Substitutions in a minibinder against a Saliceae lipid transfer protein domain

Target sequence: MARIVGFLILAISAQAMAKFDVDPHQCQVIFDNFPYCMDFLIGSNDWPSSQCCQRVYDFNALAEHGMGPRAICECIEIIIRTIPMKLRADRISDLPVRCNTHLSFPISEYMDCSSIN

Starting binder sequence: MSEEEKKKLKKEFEEAAKKTKKFAKENNDLFAAIKSKVLEILAKLIELGLEDDKEIEKEVKKQVKKASKKEGFDEDEELILKRGVSFVLKML

The target was a bifunctional inhibitor/plant lipid transfer protein/seed storage helical domain-containing protein from Saliceae. The site comprised its helical residues from P24 to D39 and from I78 to T82, together with loop residues including F20 and I83 to M85. The 92-residue binder faced this surface mainly with helices 2 and 4.

All structures and effects reported here were computed, not measured. Each round was compared with the incumbent, the best design up to that point, and substitutions always refer to the binder.

As a result of F31W in round 1, predicted affinity was neither gained nor lost. The binder's F31, on helix 2, lay against the target's F20, I78, R81 and T82. Tryptophan kept those neighbors and reached target M17. Elsewhere, binder K90 formed a salt bridge with target D32, while binder I34 left target T82. The larger ring apparently fitted without any net benefit, so F31 stayed.

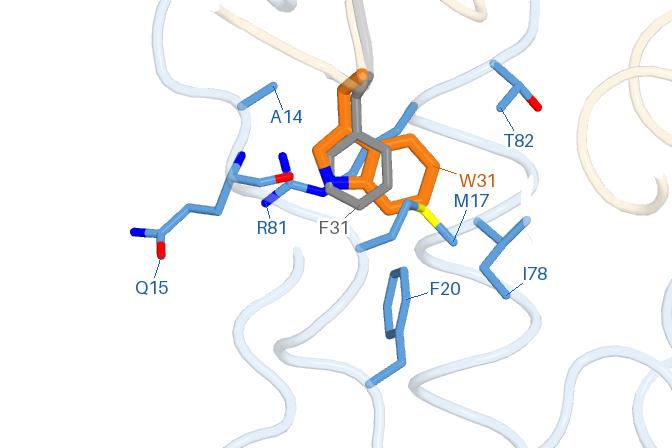
F31W near target M17, F20, I78, R81 and T82, with the old side chain in gray, the new one in orange and target residues in blue. The close-ups each come from a single predicted structure, whose polar contacts are dashed; the description keeps to bonds found in a majority of the models.

For this binder, D29T, F31L and D76E in round 2 greatly hindered predicted binding. The model could not place the variant reliably, so its contacts were unknown. Threonine removed the charge that had paired the binder's loop residue D29 with target R81, leucine removed the ring at 31, and glutamate kept a negative charge near target D23. Any of these might have contributed, and none was kept.

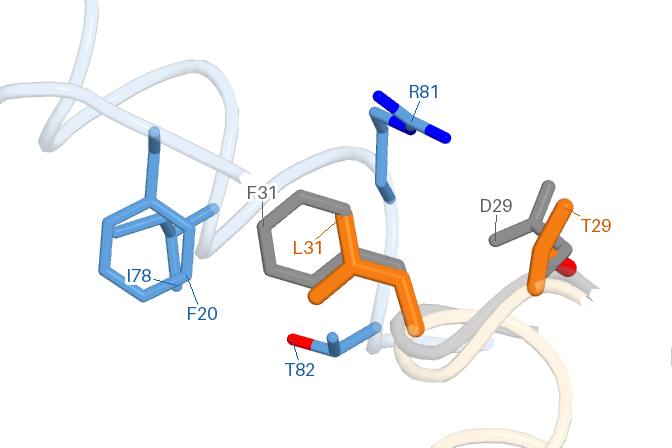
F31L and D29T laid onto the incumbent's pose, with target F20, I78, R81 and T82.

The binder was altered by N28T in round 3, and its modelled grip stayed about as it was. This loop position had no consistent contact with the target as asparagine and only grazed target A16 as threonine. It seemed too peripheral for the exchange to matter, and the incumbent stood.

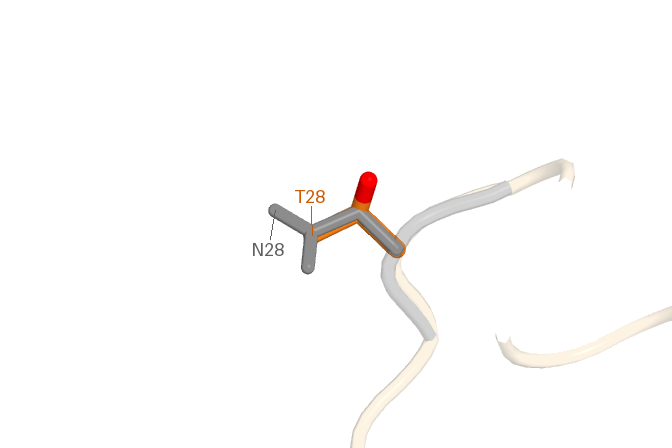
N28T, with no target residue close enough to be drawn.

As a result of V38W, E75Y and V88Y in round 4, much predicted affinity was lost. Binder V38 and E75 had only brushed target T82 and H25, respectively, whereas V88 on helix 4 sat against target I83, P84 and M85. The variant had no dependable pose. The large aromatic side chains may have crowded the interface, but their effects could not be separated, and all were dropped.

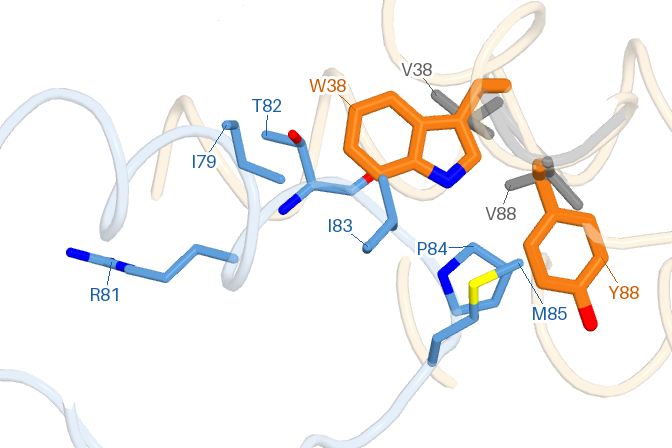
V88Y and V38W laid onto the incumbent's pose, with target I79 and R81 through M85.

For this binder, L30Q and V88A in round 5 were roughly neutral for predicted binding. Glutamine gave up leucine's faint contact with target K19. Alanine still met target P84 but no longer reached I83 or M85, while binder E77 settled against target F20. The smaller side chain at 88 appeared tolerable in this combination, though the pair was not adopted.

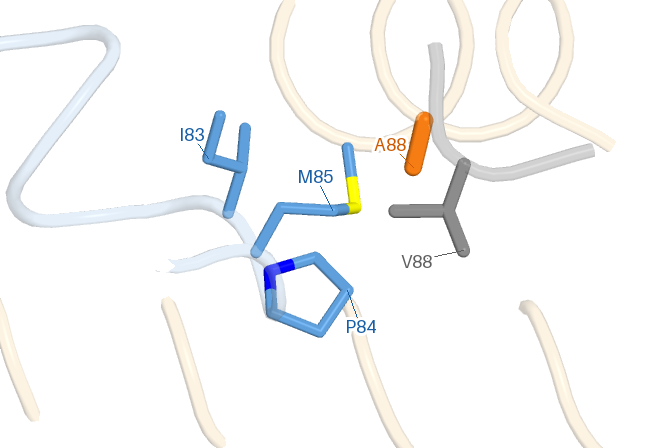
V88A beside target I83, P84 and M85.

The binder was altered by L79Q in round 6, and its modelled grip loosened sharply. Leucine on helix 4 had rested on target H25, whereas glutamine only skimmed target Q28. A new contact between binder F87 and target M85 did not compensate. The result suggested that position 79 needed a hydrophobic surface to lay against the target, which a polar amide supplied poorly. L79 was retained.

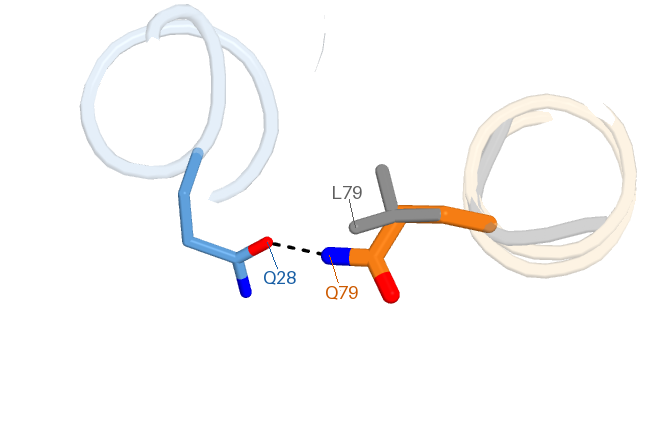
L79Q near target Q28.

As a result of L39Y in round 7, predicted affinity fell steeply. Both leucine and tyrosine at this helix 2 position lay against target P84, and binder K35 even gained a hydrogen bond to the backbone of target I83. These contacts did not explain the loss. The bulkier ring may have fitted poorly beside the target's loop, and leucine stayed.

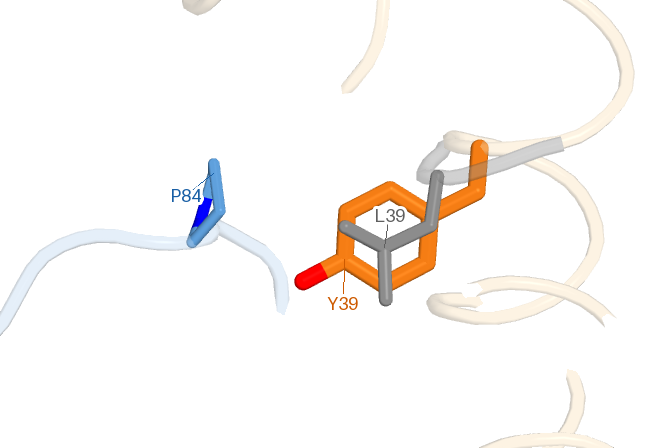
L39Y next to target P84.

For this binder, R83T and M91V in round 8 helped predicted binding. Threonine kept the contact that arginine had made with target F31. Valine kept methionine's contacts with target M38 and M85 and added P35, while binder F87 also reached target M85. Shorter, less flexible side chains may have let helix 4 seat more closely, although neither was tested alone. Both passed into the new incumbent.

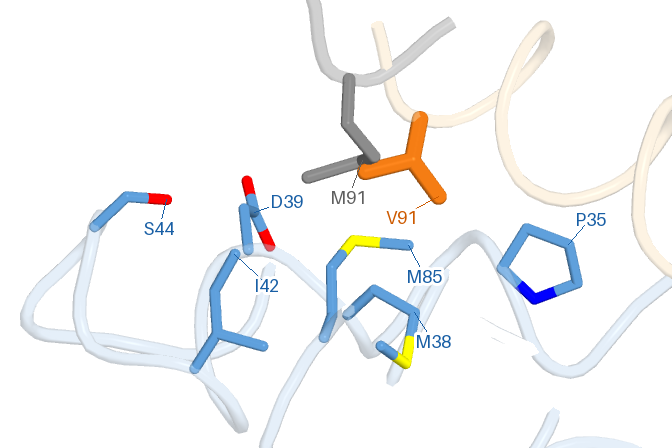
M91V among target P35, M38, D39 and M85.

The binder was altered by E77K and V88A in round 9, and its modelled grip became far looser. In the incumbent, E77 on helix 4 formed a salt bridge with target K19. Lysine reversed that charge and made no lasting contact, while alanine again touched only target P84. Because V88A had been tolerated in round 5, charge reversal was the likelier cause, though the background and partner substitution differed. Neither was kept.

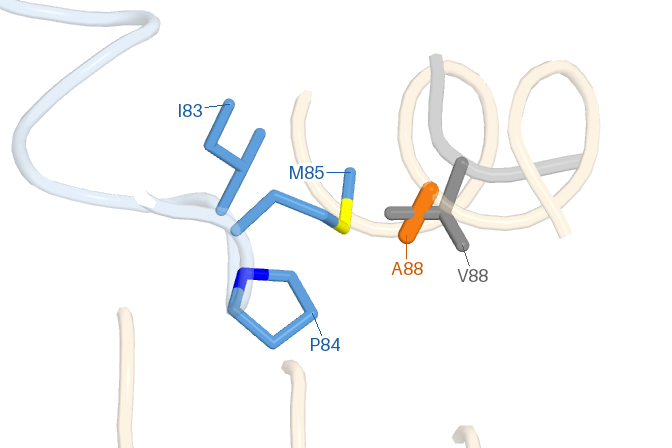
V88A with target I83, P84 and M85.

As a result of F87I in round 10, predicted affinity was gained. Isoleucine remained against target P35, M38, I79 and I83 but gave up the ring's contacts with F34 and M85. Elsewhere, binder L30 met target F20, binder L79 met target F31, and binder D76 hydrogen-bonded to target H25, while binder V88 and V91 lost target I83 and M85, respectively. A compact branched side chain probably let the helix settle better into this hydrophobic patch. F87I was carried forward.

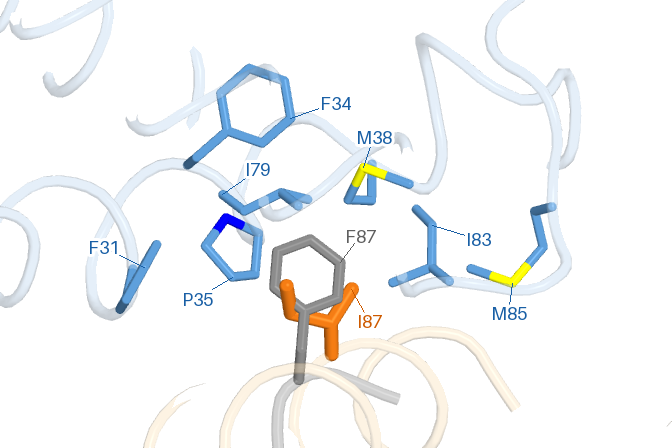
F87I amid target F31, F34, P35, M38, I79, I83 and M85.

For this binder, A16E, T83N and G84I in round 11 improved predicted binding. Position 16, on helix 1, stayed clear of the target. Asparagine kept the contact with target F31 and added a hydrogen bond to Q28. Glycine had scarcely reached target I83, whereas isoleucine nestled against target I79, T82 and I83, plausibly filling a gap and steadying the helix. Some neighboring contacts shifted, including loss of the bond from binder D76 to target H25. No substitution could be credited alone, and all three joined the incumbent.

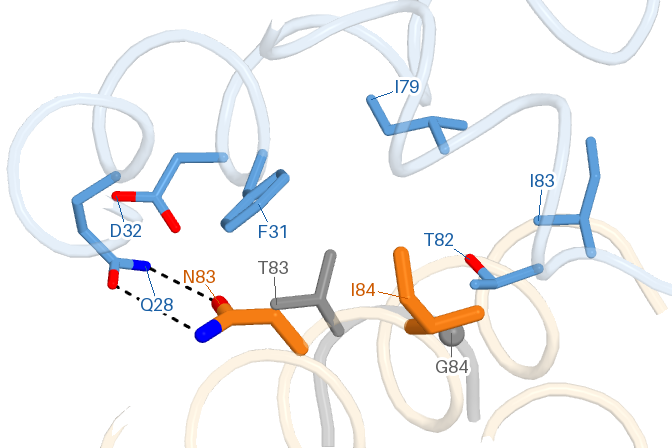
G84I and T83N with target Q28, F31, D32, I79, T82 and I83.

The binder was altered by K35R, D76E and N83M in round 12, and its modelled grip loosened. Lysine on helix 2 had lain against target T82. Arginine added target I83 and P84 and a hydrogen bond to the backbone of R81. However, glutamate lost aspartate's contact with target F20 while remaining near the like charge of D23, and methionine lost the bond to target Q28. The losses may have outweighed arginine's reach, and the set was discarded.

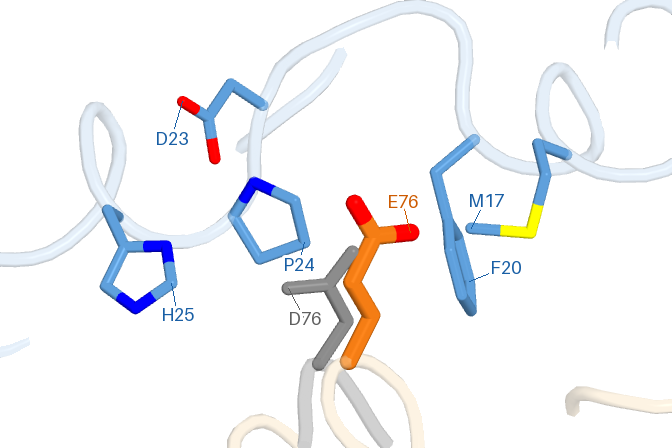
D76E near target F20, D23, P24 and H25.

As a result of D29A and K35N in round 13, predicted affinity declined. Alanine erased the salt bridge to target R81, and binder E77 came away from target F20. Asparagine stayed against target T82 and hydrogen-bonded to the backbone of T82 and I83. Loss of the salt bridge was a plausible cause, consistent with round 2, but it was never isolated. D29 and K35 remained.

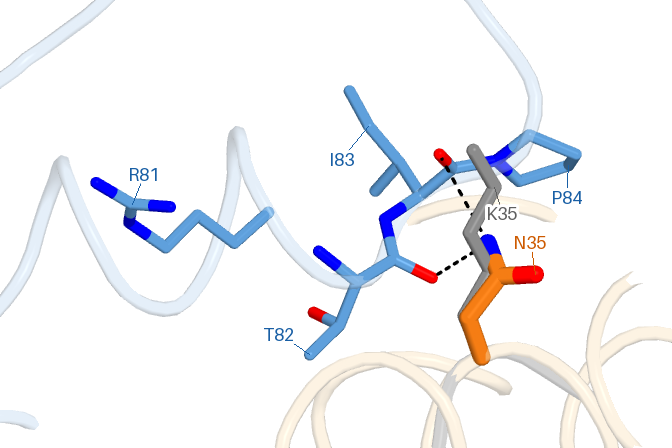
K35N beside target R81, T82, I83 and P84.

For this binder, D76A and I84V in round 14 made little difference to predicted binding. Alanine removed the negative charge near target D23 and kept the contact with P24, but lost F20. Valine held on to target T82 and I83 but fell short of I79. Reduced repulsion may have offset reduced packing, or both effects may have been small. The incumbent was unchanged.

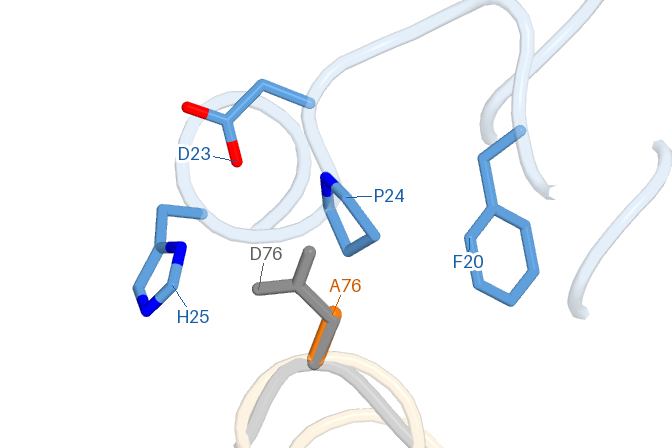
D76A with target F20, D23, P24 and H25.

The binder was altered by L30I, L79Y and N83M in round 15, and its modelled grip was essentially unchanged. Isoleucine kept target F20 but lost K19. Tyrosine preserved leucine's contacts with target P24 and H25 and extended to target F31, consistent with a need for hydrophobic surface at 79. Methionine again gave up the bond to target Q28, which therefore seemed dispensable in this combination. None was adopted.

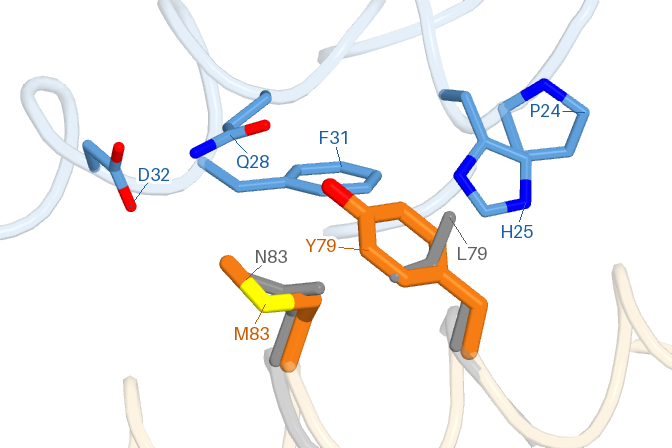
L79Y and N83M with target P24, H25, Q28, F31 and D32.

As a result of F31Y, D74E and I84N in round 16, a large amount of predicted affinity was lost. Tyrosine had the same neighbors as phenylalanine, and glutamate preserved the loop's salt bridge to target K19. Asparagine at 84 hydrogen-bonded to target T82 but lost I79. Among other shifts, binder N83 lost target Q28 and binder I87 lost target F31. Burying an amide or a hydroxyl among hydrophobic residues may have been costly, though the causes were not separated. The variant was dropped.

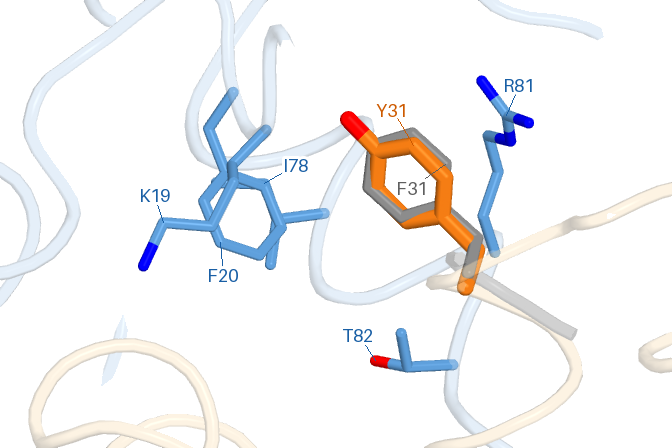
F31Y beside target K19, F20, I78, R81 and T82.

The best design was the one from round 11, which differed from the start by A16E, R83N, G84I, F87I and M91V. Its interface was modelled with confidence, and its predicted binding was far better than that of the starting binder.

Final binder sequence: MSEEEKKKLKKEFEEEAKKTKKFAKENNDLFAAIKSKVLEILAKLIELGLEDDKEIEKEVKKQVKKASKKEGFDEDEELILKNIVSIVLKVL

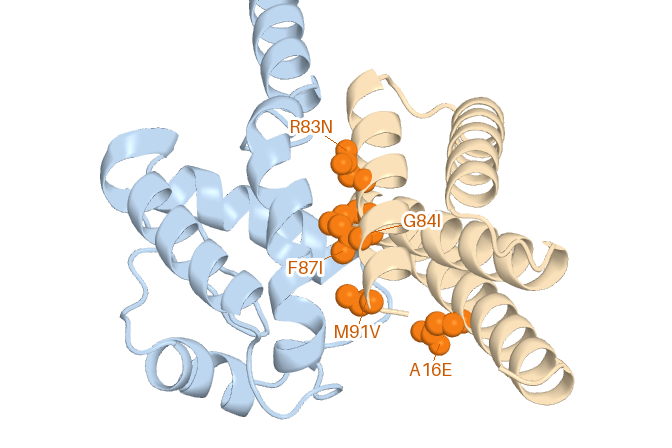
The final complex, with the target in pale blue, the binder in pale orange and side chains that differ from the start as orange spheres.

The predictions favored compact, branched hydrophobic side chains along binder helix 4: I84 against target I79, T82 and I83, I87 against target F31, P35, M38 and I79, and V91 against target M38 and M85. Of these gains, only isoleucine at 87 was shown in isolation. Binder I80 and V88 completed that face, and position 79 favored leucine, or tolerated tyrosine in combination, over target P24 and H25. On helix 2, the predictions supported phenylalanine or tryptophan at 31, against target F20 and I78, and leucine at 39, beside target P84.

Around this core, they favored keeping acidic residues at binder 29 and 77, opposite target R81 and K19, and the best design had asparagine at 83 facing target Q28, although all that evidence came from combined substitutions. The clearest changes to avoid were L79Q and L39Y. Combinations that reversed the charge at 77, put a polar residue at 84 or added aromatic bulk at 38, 75 and 88 also fared badly. Additional contacts or hydrogen bonds did not by themselves bring stronger predicted binding.